A binder at this site must cover a patchwork of nonpolar and aromatic groups while accommodating the lysines, glutamates and polar loop backbone that lie among them. The target is a bacterial rhodanese domain-containing protein, possibly a single domain of it, and the binder is a nanobody. All structures here are computed, and each outcome comes from comparing how a prediction model rates two interfaces, with nothing measured.

Target sequence: MNKVITREQIKDNLDQKKNMIIVEALPKKYFDTEHLPGALNIPHDEIGQKASEILPEKDAFIVVYCASTGCENSKIATDTLRNMGYTNAFEYVEGKEHWLEKKFPLEVTK

Starting nanobody: EVQLVESGGGLVQPGGSLRLSCAASGFRIIFVLNIGWVRRAPGKGEELVARLNIPGDTTSYADSVKGRFTISADISKNTAYLQMNSLRVEDTAVYYCAKSSRSDAGSPSYYDYWGQGTLVTVSS

The predicted pose of the binder on its target:
Amino acid sequence: MNKVITREQIKDNLDQKKNMIIVEALPKKYFDTEHLPGALNIPHDEIGQKASEILPEKDAFIVVYCASTGCENSKIATDTLRNMGYTNAFEYVEGKEHWLEKKFPLEVTK
Amino acid sequence: EVQLVESGGGLVQPGGSLRLSCAASGFRIIFVLNIGWVRRAPGKGEELVARLNIPGDTTSYADSVKGRFTISADISKNTAYLQMNSLRVEDTAVYYCAKSSRSDAGSPSYYDYWGQGTLVTVSS
């Protein structure tokens, strides 16, 4: 299926500075602690309220993740985005824990 | 090494309050799916009194404690808490902090790691 994206694909896209929007589907307090480089925060239950403002382009390449494998937030958020017309929304299923297993960089909200 | 260490138990009068702490080490609670507080009264089975789904930031409580107990977590301190208010004699138990890798961890049997417990005694 072309609805998912791997850790390696995300890293390659970041290294090549490709146009990719990364969304963390966790509560803000978790996002503020640490998040993938350049990520935006839209909690999974706020996608319907906030997506049109934060993600104005419906055809944007969007990657959605949450904490770890088994975390349902990213699936819910991605499904909601796709139902709203964001047809290029992909899920990074294994999430932030999996990203850290390779010691890939994270950012912190100031 | 994965550890959960409870503290804050003790003797308290009926109507009083206690706050239990559960310090986690060897893992980060931000990546856990569920943290729960389970209690064992003498001669009784296990009761899951409070559950926190970490990614969803949602809680559930046993009917016996609903409105009186509050589970929470402080990610920066890697610690979970149980605030126990309006304590009753029947709340006397050993309280265990536990974690689960299951999204549907609604019973004690779904919890894979348990702390050693902290005793709460409610008596006049």

Numbering runs sequentially along each chain and follows no antibody scheme. In the binder's CDR1, R28 forms a salt bridge with target E34, I30 rests against target Y30, and L33 covers target G70 and C71. Binder F31 lies against target A67, K96, E97 and L100 and makes a backbone hydrogen bond to target S68.

In CDR2, I54 meets target Y30 through both packing and a backbone hydrogen bond. Binder P55 touches target C71 and has a backbone hydrogen bond to target N73, while binder D57 pairs with target K29. Framework I75 also leans on target Y30. This design is the first incumbent, and each mutant is made from the incumbent of the moment and compared with it.

## Mutant 1: position 31

F31->N in CDR1 makes the nanobody far less likely to bind, by the model. No reliable pose emerges. A small polar amide probably cannot replace the ring's broad contact with target A67, L100 and the nonpolar stems of K96 and E97. The incumbent stays.

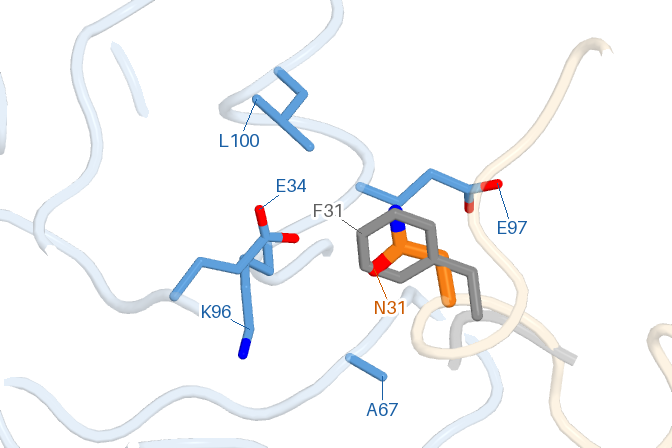
F31->N, with the old side chain in gray, the new one in orange, and target E34, A67, K96, E97 and L100 in blue. Throughout, dashed lines are the polar contacts of just the one model drawn; the text counts only contacts that most of the models share.

## Mutant 2: positions 31, 33 and 55

With F31->Y/L33->I/P55->G, predicted binding is much less likely, and the mutant is dropped. Tyrosine adds a hydroxyl to the ring, isoleucine moves a branch, and glycine loosens CDR2 where proline met target C71. The pose is uncertain, and the three effects cannot be separated.

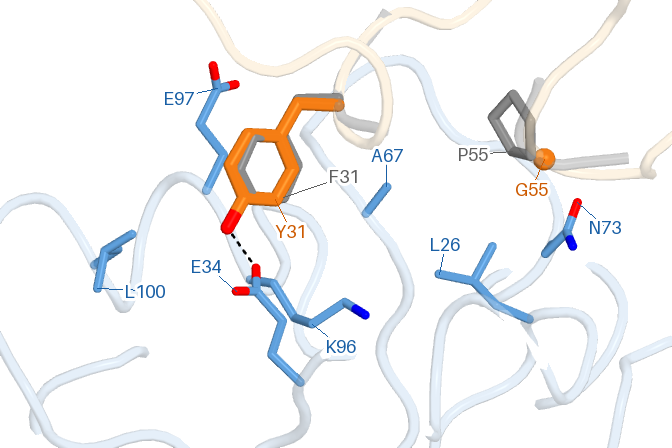
F31->Y and P55->G, with target residues including L26, A67, N73 and L100.

## Mutant 3: positions 33, 55 and 57

L33->Y/P55->V/D57->K is far less likely to bind, by the model, which cannot place it with confidence. Both binder residues that touched target C71 change shape, and the acidic partner of target K29 becomes a like charge. Crowding or repulsion could be responsible. None of the three is kept.

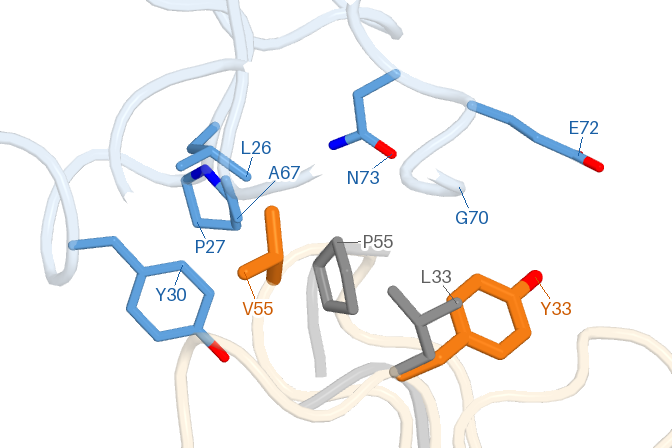
L33->Y and P55->V laid onto the earlier design's pose, with target residues including L26, G70, E72 and N73.

## Mutant 4: position 31

The model finds F31->M much less likely to bind, and the starting design remains the incumbent. Methionine is nonpolar, yet it gives no dependable pose. This suggests that the patch around target A67 and L100 needs a particular shape as well as hydrophobicity.

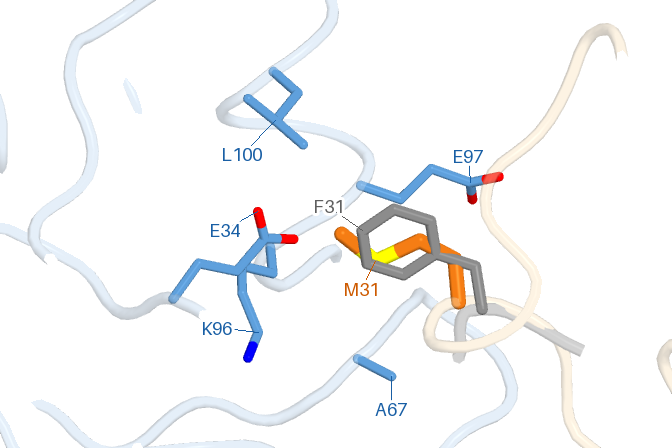
F31->M beside target E34, A67, K96, E97 and L100.

## Mutant 5: position 33

L33->I on its own is more likely to bind, by the model, and becomes the incumbent. Both isomers cover target G70 and C71 from CDR1, so the contacts do not explain the gain. The result does suggest that the trouble in mutant 2 involved its other substitutions.

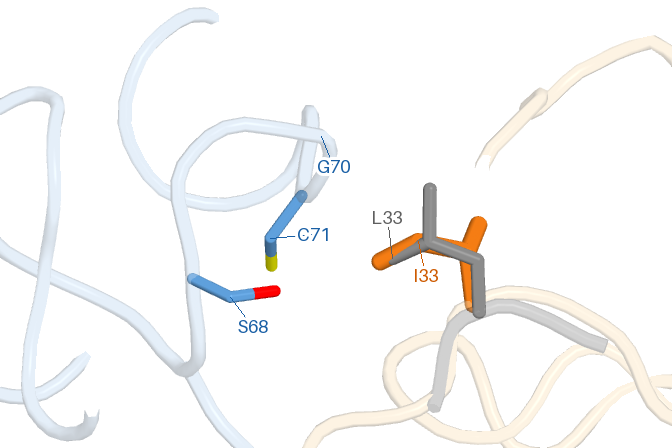
L33->I beside target S68, G70 and C71.

## Mutant 6: position 31

After F31->K, the computed likelihood of binding falls steeply, so F31 stays. The nanobody adopts a different pose, in which K31 has no lasting contact with the target. A charged amine is probably a poor fit for the surface the ring covered, even with target E97 nearby.

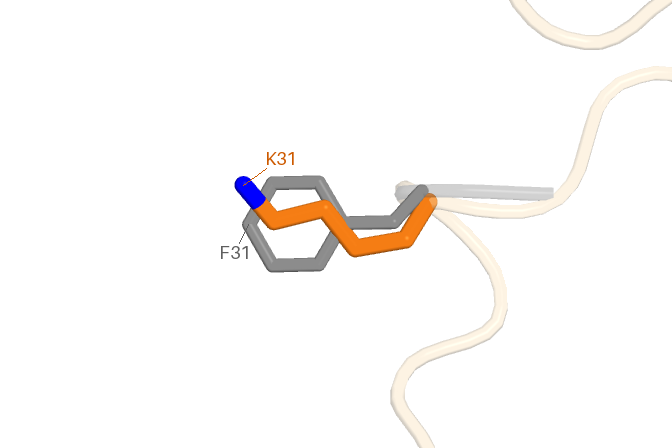
F31->K, with the old binder laid onto the new pose.

## Mutant 7: position 55

P55->E in CDR2 leaves the design far less likely to bind, by the model, and is set aside. Proline supplied contact with target C71 and a backbone hydrogen bond to target N73, whereas the mutant has no trustworthy pose. Glutamate may both relax the loop and bring a charge into a close-fitting spot.

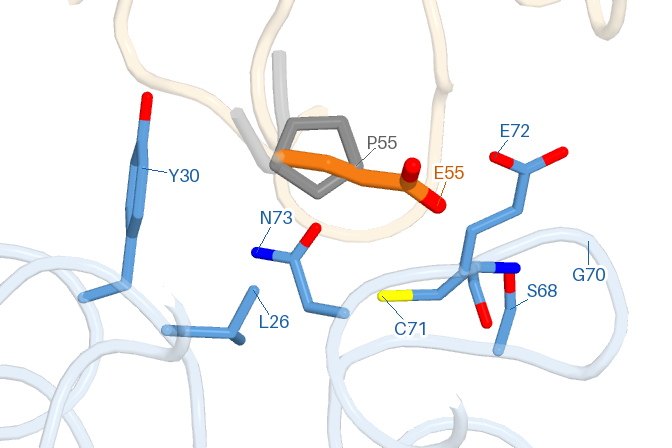
P55->E, with target residues including L26, Y30, C71, E72 and N73.

## Mutant 8: positions 31, 33 and 57

For F31->W/I33->L/D57->E, the model rates binding as much less likely, and the incumbent holds. Each substitution preserves its chemical class, but the pose becomes unreliable. Since L33 was tolerated at the start, suspicion falls on the larger ring at 31 or the longer acid opposite target K29, though neither is isolated.

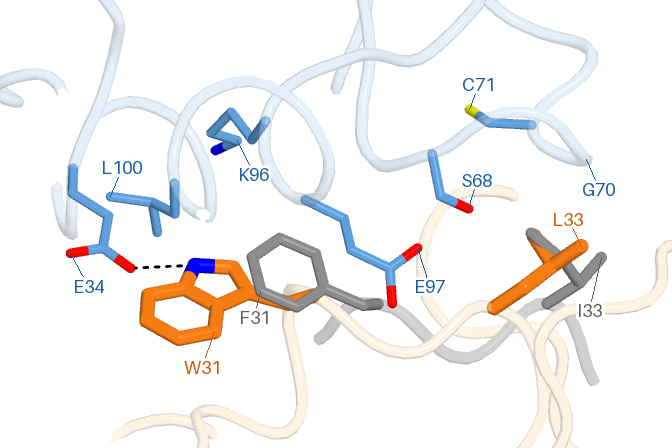
F31->W and I33->L, with target residues including G70, C71, K96, E97 and L100.

## Mutant 9: positions 31, 54 and 57

F31->S/I54->W/D57->Q is also far less likely to bind in the prediction and is discarded. It removes the CDR1 ring, adds bulk beside target Y30 and neutralizes the partner of target K29. Without a credible pose, the loss cannot be assigned to any one change.

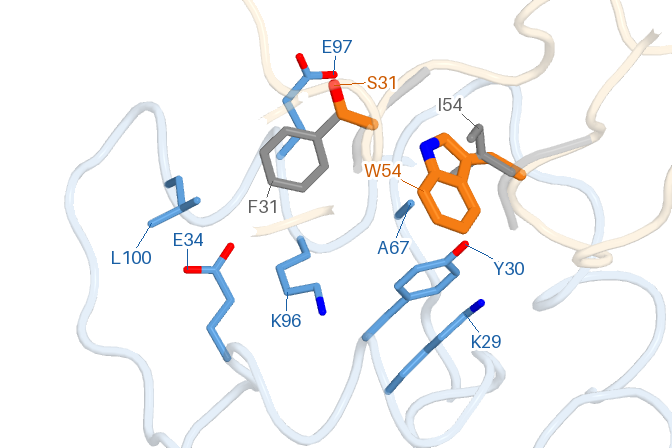
F31->S and I54->W laid onto the earlier design's pose, with target residues including K29, Y30, A67 and L100.

## Mutant 10: positions 31, 54 and 56

By the model, F31->V/I54->L/G56->A is much less likely to bind, so the incumbent is unchanged. Binder V31 retains the backbone hydrogen bond to target S68 and contact with E97, but loses A67, K96 and L100. Binder L54 keeps both interactions with target Y30, and A56 only grazes target H44 and N73, as glycine did. Binder P55 gains contact with target L26. Reduced coverage at 31 is the likeliest cause, although the substitutions arrive together.

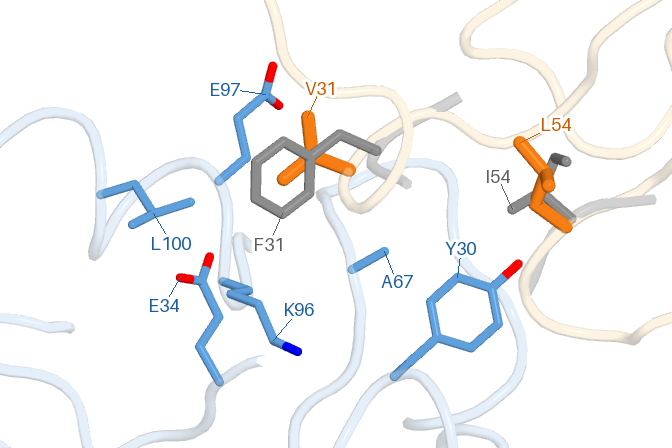
F31->V and I54->L, with target Y30, E34, A67, K96, E97 and L100.

## Mutant 11: position 56

G56->P in CDR2 sharply lowers the modelled chance of binding and is not kept. Glycine made only glancing contact with target H44 and N73, yet this replacement leaves the pose in doubt. A second proline directly after binder P55 may force an unsuitable turn.

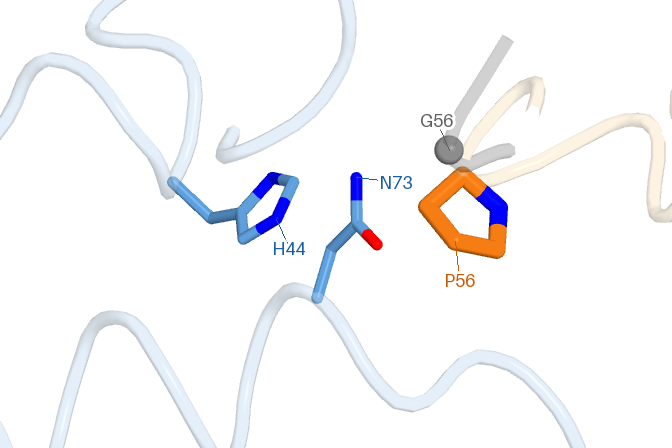
G56->P beside target H44 and N73.

## Mutant 12: position 33

I33->N is less likely to bind, by the model, and I33 stays. Asparagine still touches target G70 and adds a hydrogen bond to its backbone, but contact with target C71 disappears. The new bond apparently does not repay the lost nonpolar packing and the cost of taking an amide out of water.

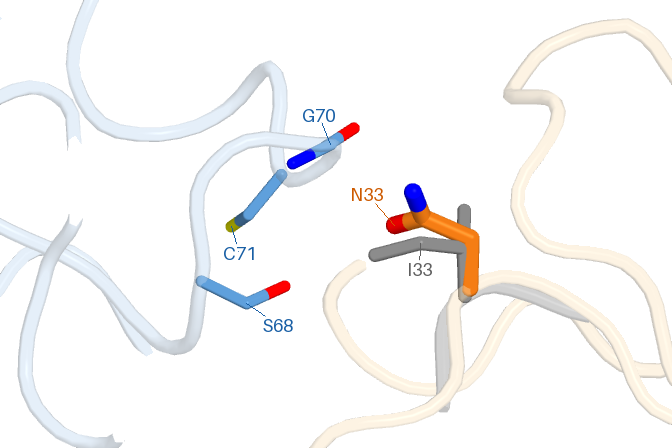
I33->N beside target S68, G70 and C71.

## Mutant 13: positions 33, 56 and 106

With I33->L/G56->L/G106->D, the model judges binding more likely, and all three substitutions enter the incumbent. Binder L56 settles against target H44, which glycine only brushed. Binder L33 covers target G70 and C71 as before, and position 106 in CDR3 has no consistent target contact in either form. The new leucine at 56 is the most plausible source of the gain, but no mutant tests it alone.

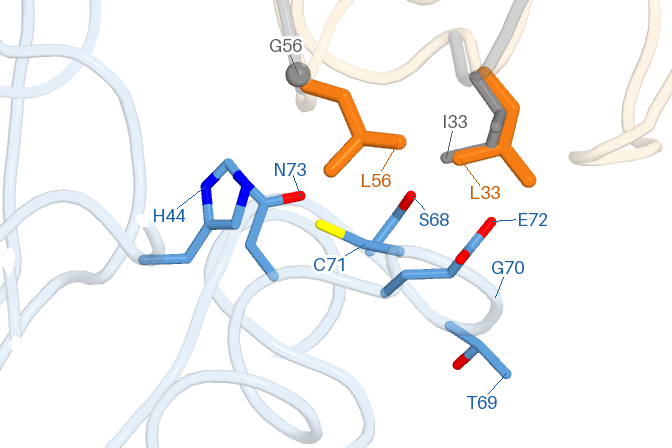
I33->L and G56->L, with target residues including H44, G70, C71, E72 and N73.

## Mutant 14: position 55

P55->W makes predicted binding far less likely, and proline is retained. The model finds no convincing placement. A large aromatic fares poorly here, as the acid did, which suggests that proline's compact ring and constrained backbone suit the approach to target C71 and N73.

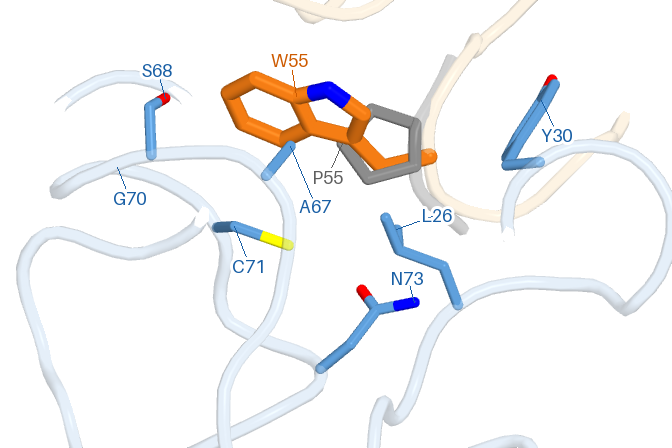
P55->W, with target residues including L26, Y30, C71 and N73.

## Mutant 15: position 52

L52->F in CDR2 is more likely to bind, by the model, and is carried forward. Leucine had no stable target contact, and phenylalanine only skims target Y30. Elsewhere, binder D57 gains contact with target P27. The benefit may be indirect, through the way the larger side chain supports CDR2.

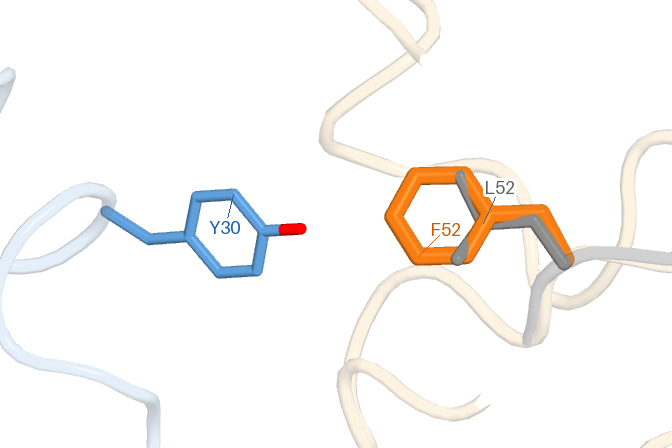
L52->F beside target Y30.

## Mutant 16: position 28

The model rates R28->Y in CDR1 as less likely to bind, and the incumbent stands. The salt bridge to target E34 is gone, and tyrosine finds no persistent contact in its place. Binder L56 also loses a contact that it makes with target E72 in the incumbent. Charge pairing appears more useful here than aromatic surface.

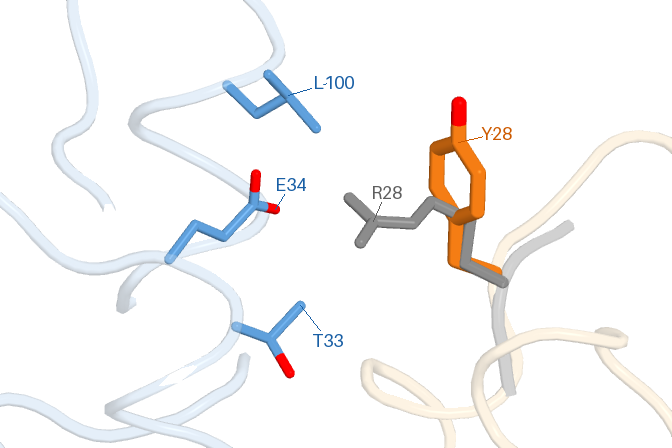
R28->Y beside target T33, E34 and L100.

## What the predictions favor

The best design is mutant 15, which is far more likely to bind than the starting nanobody, by the model. Its net substitutions are L52->F/G56->L/G106->D, since position 33 has returned to leucine. The interface is confidently predicted and retains the starting contacts. In addition, binder L56 lies against target H44 and E72, binder D57 touches target P27, and S103 in CDR3 both contacts and hydrogen-bonds to target E72.

Final sequence: EVQLVESGGGLVQPGGSLRLSCAASGFRIIFVLNIGWVRRAPGKGEELVARFNIPLDTTSYADSVKGRFTISADISKNTAYLQMNSLRVEDTAVYYCAKSSRSDADSPSYYDYWGQGTLVTVSS

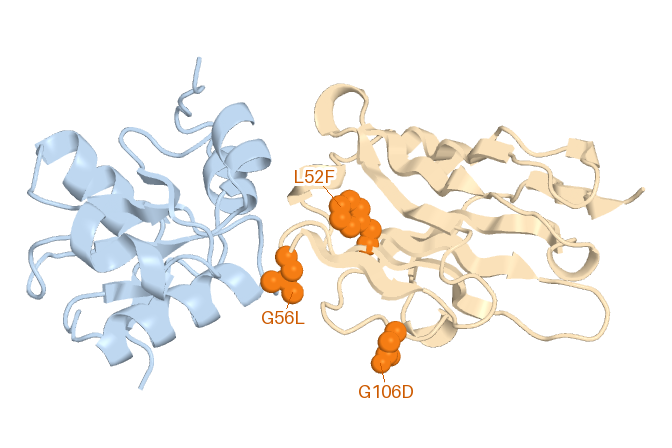
The whole final complex, with the target in pale blue, the binder in pale orange, and side chains that differ from the start as orange spheres.

The predictions favor an interface carried mainly by CDR1 and CDR2. The clearest preferences are phenylalanine at binder position 31, spanning target A67, K96, E97 and L100, and proline at 55, beside target C71 and N73. Every mutant that replaces either is far less likely to bind in the model, although tyrosine and tryptophan at 31 appear only in combinations.

Around these, the model favors a branched aliphatic residue at binder position 33 over target G70 and C71, with isoleucine ahead in the only direct comparison with leucine. The best design keeps its isoleucines at 30, 54 and 75 around target Y30, and phenylalanine is preferred to leucine at 52. Leucine at 56 probably helps by reaching target H44. Arginine at 28 and aspartate at 57 complement target E34 and K29, though only the arginine is tested alone.

The changes to avoid, by these predictions, are polar, charged or differently shaped side chains at binder position 31, an acid or a bulky ring at 55, proline at 56, and trading nonpolar packing at 33 for a hydrogen bond.